Designing a minibinder against a plant protease inhibitor

The site on this protease inhibitor, from a plant of the Pentapetalae, poses a mixed chemical problem. Greasy isoleucine and leucine side chains lie along a strand, flanked by polar loops and a helix bearing a glutamate. A binder must cover the nonpolar surface while finding partners for the polar groups it shields from water.

The target sequence, which may be one domain of the protein: MSDICGDYEGKASWPELVGAQGVDAAATIERENPNVSAIILLEGTPVTRDISCTGVRVWVNTNGIIIEIPRIG

The starting binder, 90 residues long: QEDLSPAVVAETYQERIINRARKTDFSGVKSREDLSKVVKKIMLEETDEYIDYLAKRSKDKKYVKTLKIIWEANIDKYAIYYEEFVLELQ

Folding the sequences together gives this model.
Amino acid sequence: MSDICGDYEGKASWPELVGAQGVDAAATIERENPNVSAIILLEGTPVTRDISCTGVRVWVNTNGIIIEIPRIG
Amino acid sequence: QEDLSPAVVAETYQERIINRARKTDFSGVKSREDLSKVVKKIMLEETDEYIDYLAKRSKDKKYVKTLKIIWEANIDKYAIYYEEFVLELQ
């Protein structure tokens, strides 16, 4: 449990993924940094605090296209 | 006019899963692995049912398709939340 929160190394943001399909990007994010967990969120979805401290939120529009830079936190 | 905005449908989807879990008999579940399988089945069934509901109500077919894809992709990530909910009902 504690290891996930304090133990990420490598890539922490994916600016190149803006405009890509969100579901494809989640797999890419986890492949490029195996220490993070990517979750796809549709714009307007309320955010809760149950995402882990190494979570990456992938915000998409109603067409499934990423609309902001995915990053850890 | 029914509000089908992302925030409303996300909350309704979660509420539907919780309600289905409340109506499910977990007494035969013997392991955490079996609990996870039953919860994921509940999530998948409710995903199919609520997506069918939305498909009849929304003219935006791409939106509904996107919701289905997102919710299916997130099942494994969110299953533990519903597993913990079920354990607290015990």
């Amino acid at each position: 449990m504690s290891d996930i929160c304090g133990d990420y190394e490598g890539k922490a943001s994916w600016p190149e993924l803006v405009g890509a399909q969100g579901v494809d990007a989640a797999a890419t994010i986890e492949r490029e940094n195996p220490n993070v967990s990517a979750i796809i969120l549709l714009e307007g979805t309320p955010v809760t605090r149950d995402i882990s401290c190494t979570g990456v939120r992938v915000w998409v529009n109603t067409n499934g296209i990423i609309i902001e830079i995915p990053r850890i936190g | 006019q029914e509000d089908l905005s992302p925030a409303v449908v996300a909350e309704t989807y979660q509420e539907r899963i919780i309600n289905r879990a409340r109506k499910t008999d977990f007494s035969g579940v013997k392991s955490r692995e079996d609990l996870s399988k039953v919860v994921k089945k509940i999530m998948l069934e409710e995903t199919d049912e609520y997506i069918d509901y939305l498909a009849k109500r929304s003219k935006d077919k791409k939106y509904v398709k996107t919701l289905k894809i997102i919710w299916e992709a997130n099942i494994d990530k969110y299953a533990i939340y519903y597993e913990e909910f079920v354990l607290e009902l015990q």

All structures and verdicts on binding here come from calculation, and none from experiment. The binder faces the target with its first and third helices. Each candidate applies one or more swaps to the working design, meaning the best version so far. Residues belong to the binder unless marked as the target's.

1. Problem: What happens when K62→Q and I69→L are made together in the third helix? Solution: The pair brings a large predicted gain and enters the working design. Q62 rests against target N63, as the lysine does, and position 69 only grazes target V23 with either side chain. Farther along, K77 picks up contact with target I39. Removing a charge or subtly reseating the helix may help, but these small changes do not explain so large a gain, and neither swap can be credited alone.

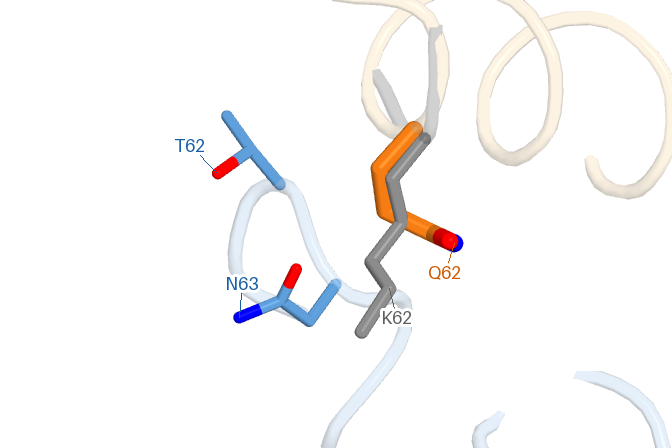
K62→Q beside target T62 and N63, with the old side chain gray, the new one orange and target residues blue. The close-ups each come from a single predicted structure, whose polar contacts are dashed; the text counts only contacts that most of the models share.

2. Problem: How does A10→Y, which puts an aromatic ring on the first helix, affect the design? Solution: Computed binding stays about level, and the working design keeps its alanine. The small side chain scarcely reaches target T45, whereas tyrosine lies against target T45 and P46. Covering more of this loop is apparently not enough to improve the interface.

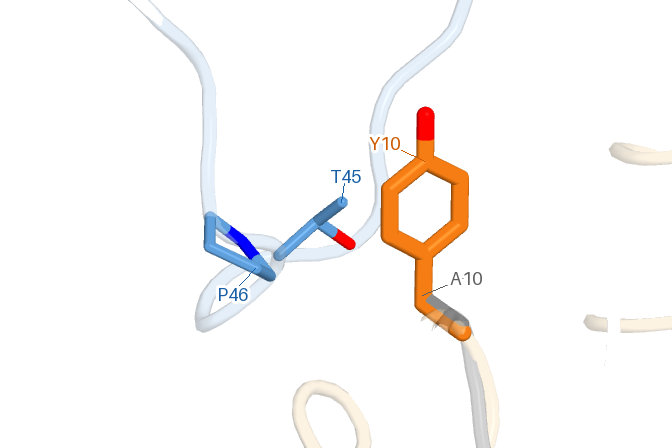
A10→Y next to target T45 and P46.

3. Problem: What follows from removing a side chain with Q62→G? Solution: The swap is disfavored by the calculation, so Q62 stays. Glycine gives up the contact with target N63 and only brushes target T62. The lost packing is a plausible cause, and glycine's flexibility may also make the third helix less stable.

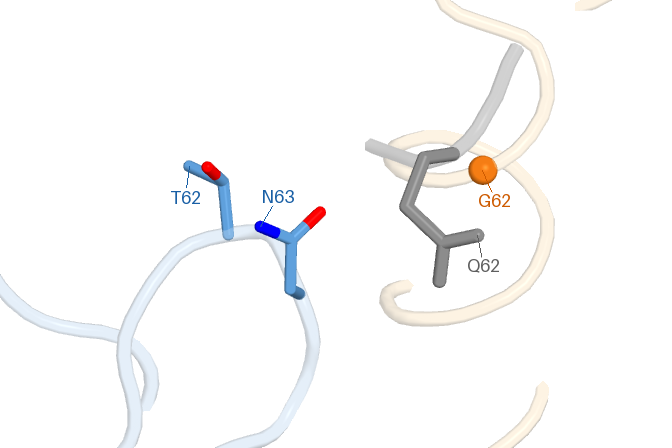
Q62→G near target T62 and N63.

4. Problem: How does an acidic side chain fare on the first helix, with A10→E? Solution: Computed binding goes up, and E10 joins the working design. Glutamate settles against target T45, which alanine hardly reaches. Tyrosine also reaches that residue without benefit, so the advantage may lie in glutamate's charge or flexibility beside a polar side chain. No salt bridge or hydrogen bond appears to confirm this.

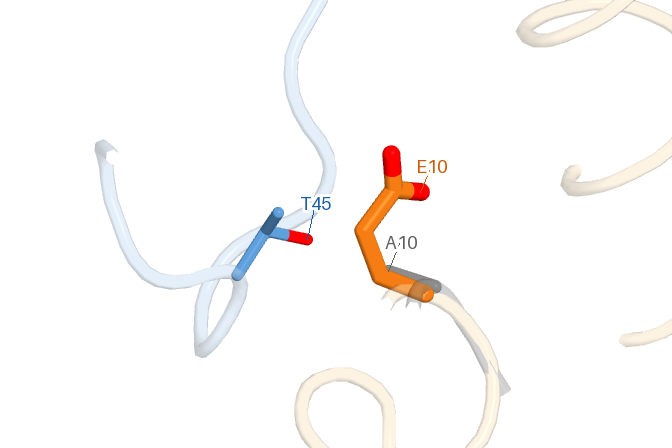
A10→E alongside target T45.

5. Problem: What is the effect of N74→I with K77→Y, which makes the third helix more hydrophobic? Solution: The result is a large predicted loss, and both swaps are dropped. In the working design, N74 hydrogen-bonds to the backbone of target I40. K77 forms a salt bridge with target E30, hydrogen-bonds to the backbone of target A38 and leans on target I39. The candidate cannot be placed reliably on the target. Isoleucine has no polar group and tyrosine no positive charge, so either could be responsible.

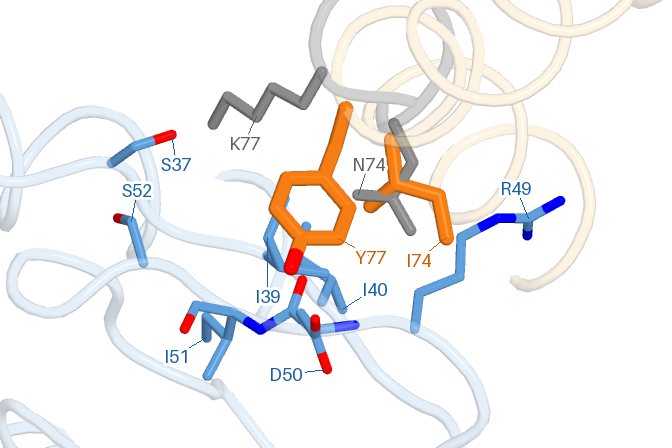
N74→I and K77→Y, overlaid on the earlier pose, with target residues including S37, I39 and I40.

6. Problem: What comes of combining Q14→M in the first helix with T66→N in the third? Solution: Computed binding drops sharply, leaving the working design unchanged. Q14 skims target T48 and R49, while methionine finds no lasting partner. N66 keeps threonine's hydrogen bond to the backbone of target T62 and adds one to that of target N63, and its packing shifts to the latter residue. Meanwhile P6 parts from target G44, Q62 from target N63 and Y63 from target L42. The added bond may come at the expense of the surrounding fit, though this candidate cannot separate the swaps.

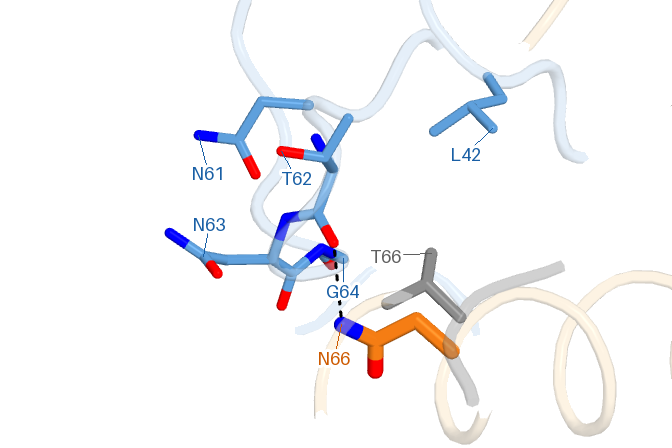
T66→N among target L42, T62, N63 and their neighbors.

7. Problem: What does K77→M do, exchanging lysine for an uncharged chain of similar shape? Solution: It is predicted to weaken binding greatly, and K77 is retained. No dependable bound arrangement emerges. Methionine could in principle still lie against target I39, but it can neither pair with target E30 nor donate a hydrogen bond to the backbone of target A38. Because this swap stands alone, it points to lysine's charged tip as the likely essential feature.

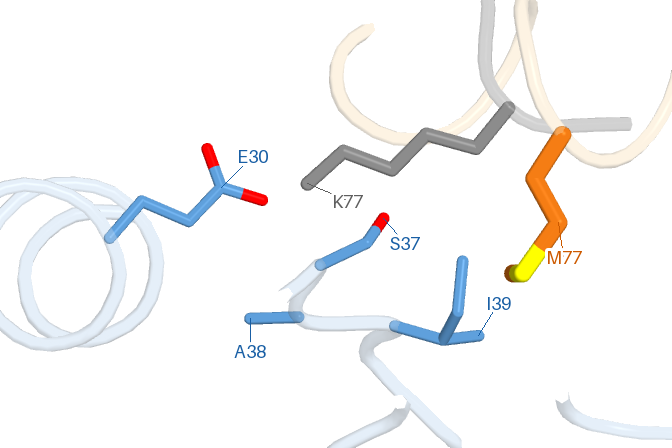
K77→M, superimposed on the earlier pose, beside target E30, S37, A38 and I39.

8. Problem: How does the design respond to Y81→D, near target R49? Solution: The calculation strongly disfavors the swap, and it is set aside. Tyrosine lies against that arginine, whereas the aspartate candidate has no well-defined placement. An acid might seem a natural partner for arginine, but target D50 is also nearby. Repulsion from it, or aspartate's poor fit in helices, could account for the result.

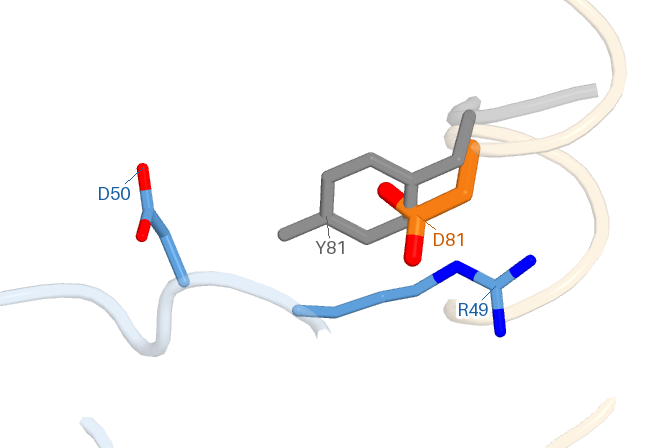
Y81→D, laid over the earlier pose, with target R49 and D50.

9. Problem: Where do Q62→L and K77→H together take the design? Solution: Computed binding falls steeply, and neither swap is kept. The model gives no trustworthy complex, so it is unclear whether leucine could take over glutamine's contact with target N63. Histidine is shorter than lysine and mostly neutral, making it a doubtful partner for target E30. Given the K77→M result, that change could suffice, and the effect of L62 remains unknown.

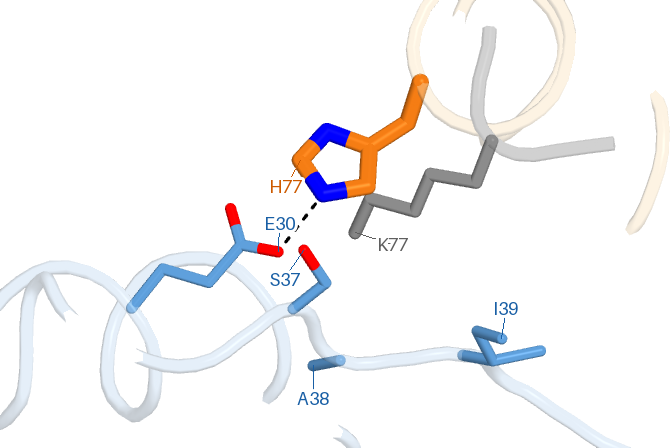
K77→H with target E30, S37, A38 and I39.

10. Problem: What happens with the smaller side chains of N74→G and K77→V? Solution: This pair is heavily disfavored by the calculation and is discarded. The binder's position becomes uncertain. Glycine has no side chain to reach the backbone of target I40, and valine cannot reproduce lysine's polar links to target E30 and A38. Both residues also suit helices poorly, which may add to the cost.

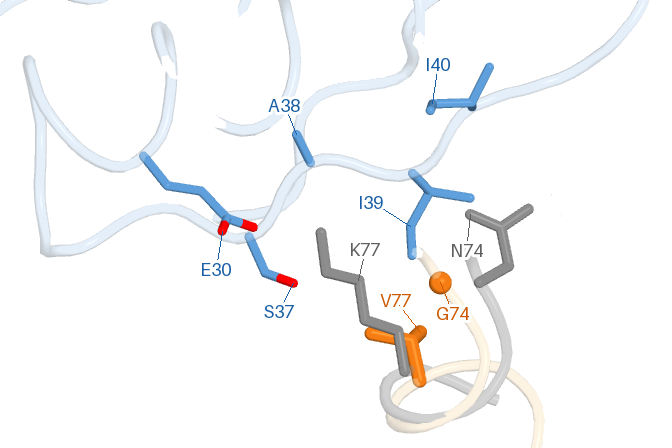
N74→G and K77→V, placed on the earlier pose, near target E30 and S37 through I40.

11. Problem: What results from moving aromatic bulk along the third helix with Y63→S and L67→F? Solution: A large predicted loss follows, so Y63 and L67 remain. In the working design both press against target L42, and Y63 also meets target T62. The candidate finds no convincing way to sit on the target. Serine may leave the target's leucine uncovered, or phenylalanine may crowd it, and the paired swaps do not distinguish these possibilities.

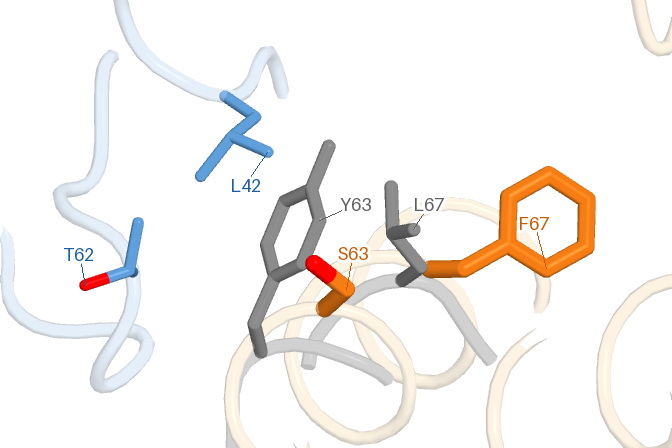
Y63→S and L67→F, overlaid on the earlier pose, beside target L42 and T62.

12. Problem: How does replacing two tyrosines, through Y78→L and Y81→R, turn out? Solution: The pair is predicted to strengthen binding, and both swaps pass into the working design. Y78 rests on target I39 and Y81 on target R49, while their replacements each only graze target I39. N74 now packs against that isoleucine, and K77 ceases to. Lighter contact does not readily explain a gain. Arginine may suit the neighborhood of target D50, which would fit the aspartate result, but no salt bridge is seen and neither swap is isolated.

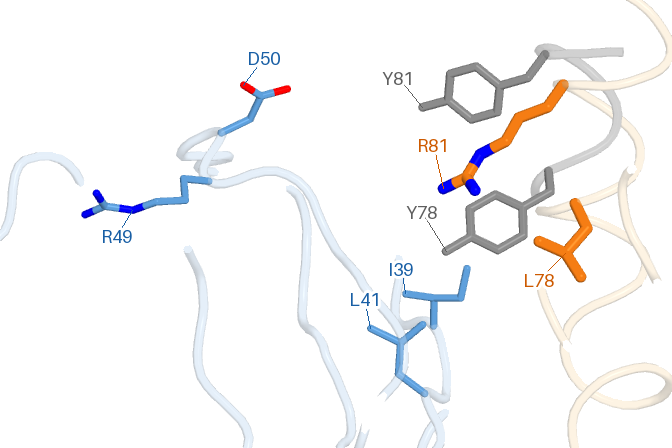
Y78→L and Y81→R near target I39, L41, R49 and D50.

13. Problem: What does T66→N do on its own? Solution: Computed binding goes down, and threonine keeps its place. Asparagine again hydrogen-bonds to the backbone of target T62 and N63, and trades packing on the former for packing on the latter. Q62 loses its own contact with target N63. This suggests that asparagine displaces a useful neighbor, while the compact, branched threonine fits the loop alongside it.

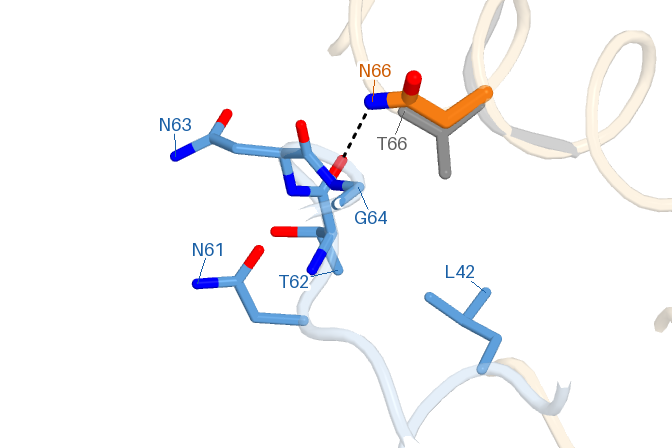
T66→N beside target L42 and the target loop from N61 to G64.

14. Problem: How do the nonpolar swaps L69→F and K77→I fare together? Solution: They produce a large predicted loss and are not carried forward. L69 makes only glancing contact with target V23, and without a reliable model of the complex the fit of phenylalanine cannot be judged. Isoleucine cannot supply K77's salt bridge to target E30 or its hydrogen bond to target A38. That is the likelier cause, in line with the other replacements of this lysine.

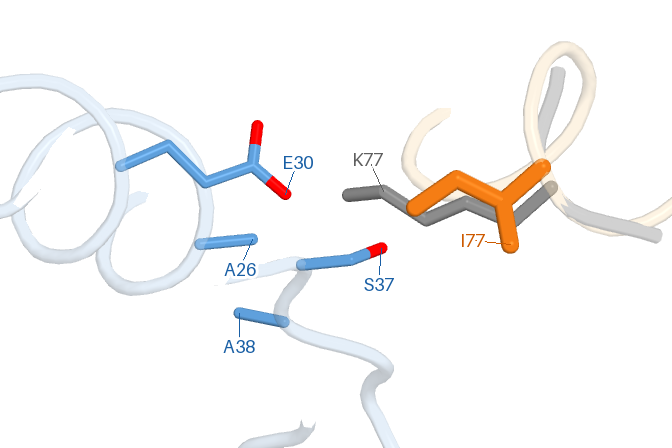
K77→I, superimposed on the earlier pose, with target A26, E30, S37 and A38.

15. Problem: What happens when T66→N is accompanied by I75→L? Solution: The calculation disfavors the combination, and the working design stands. Position 75 has no persistent contact with the target in either form. N66 holds the hydrogen bond to the backbone of target T62 but lacks threonine's packing there, while P6 slips from target G44 and Q62 from target N63. The outcome resembles that of T66→N alone, which suggests that I75→L changes little.

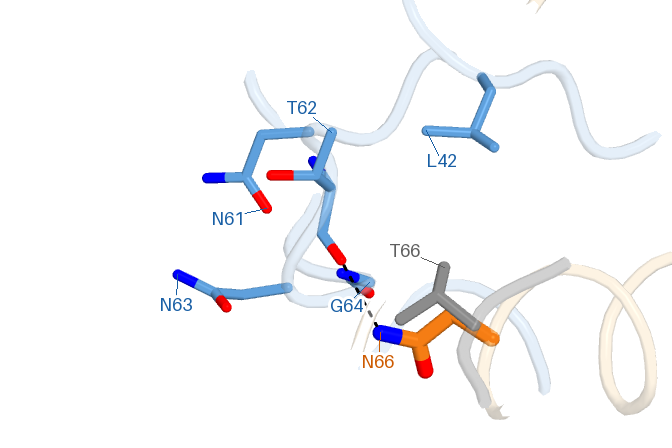
T66→N with target L42, N61, T62, N63 and G64.

16. Problem: What is the effect of P6→L in the first helix with Y63→K in the third? Solution: Predicted binding is essentially unchanged, and the swaps are not adopted. Leucine keeps proline's contacts with target L42 and G44 and also reaches target T45. Lysine meets target L42 and T62 just as tyrosine does, perhaps using its long carbon chain in place of the ring. Both positions seem tolerant, although opposing effects could be cancelling.

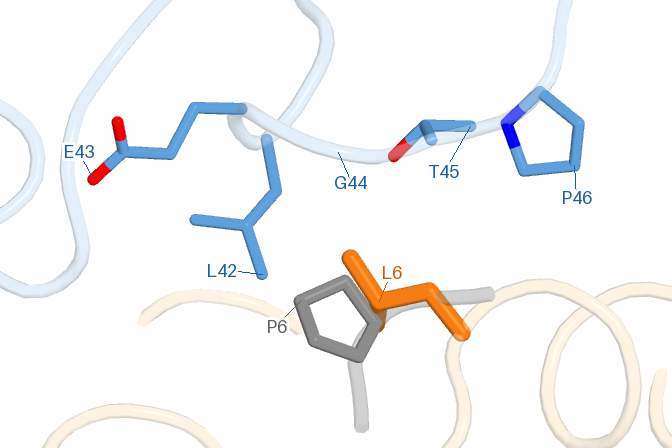
P6→L beside target residues L42 through P46.

The best design overall is candidate 12, which carries A10→E, K62→Q, I69→L, Y78→L and Y81→R and shows a large predicted gain over the start.

Its sequence: QEDLSPAVVEETYQERIINRARKTDFSGVKSREDLSKVVKKIMLEETDEYIDYLAKRSKDKQYVKTLKLIWEANIDKLAIRYEEFVLELQ

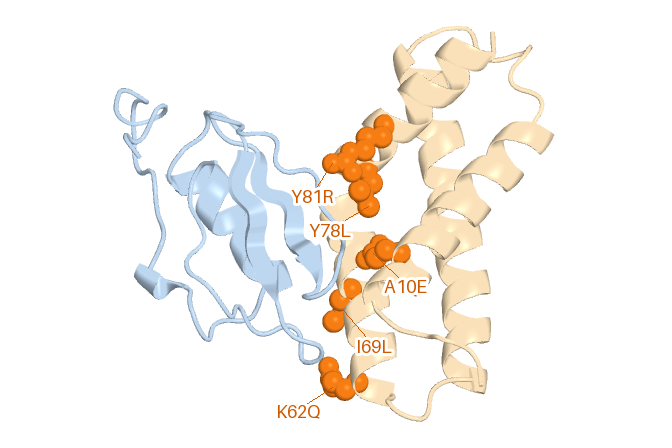
The whole final complex, with the target pale blue, the binder pale orange and side chains that differ from the start as orange spheres.

The predictions favor a binder that combines polar anchors with a close nonpolar fit. The clearest requirement is lysine at 77, pairing with target E30 and bonding to the backbone of target A38. Every candidate that replaces it suffers a large predicted loss. N74 bonds to the backbone of target I40 and looks worth keeping, though it is only ever changed together with K77. Nonpolar surface from P6, Y63, L67 and I70 surrounds target L42, with I70 also covering target I40, and the small A7 and A73 meet target P46 and V23 respectively.

Around this core, the calculation favors threonine at 66 and glutamine at 62 against target T62 and N63, glutamate at 10 beside target T45, and leucine at 78 together with arginine at 81. It disfavors uncharged residues at 77, aspartate at 81, glycine at 62, asparagine at 66, and serine at 63 combined with phenylalanine at 67. Extra bulk or an extra hydrogen bond does not by itself raise computed binding, so each side chain is best judged by how it fits with its neighbors.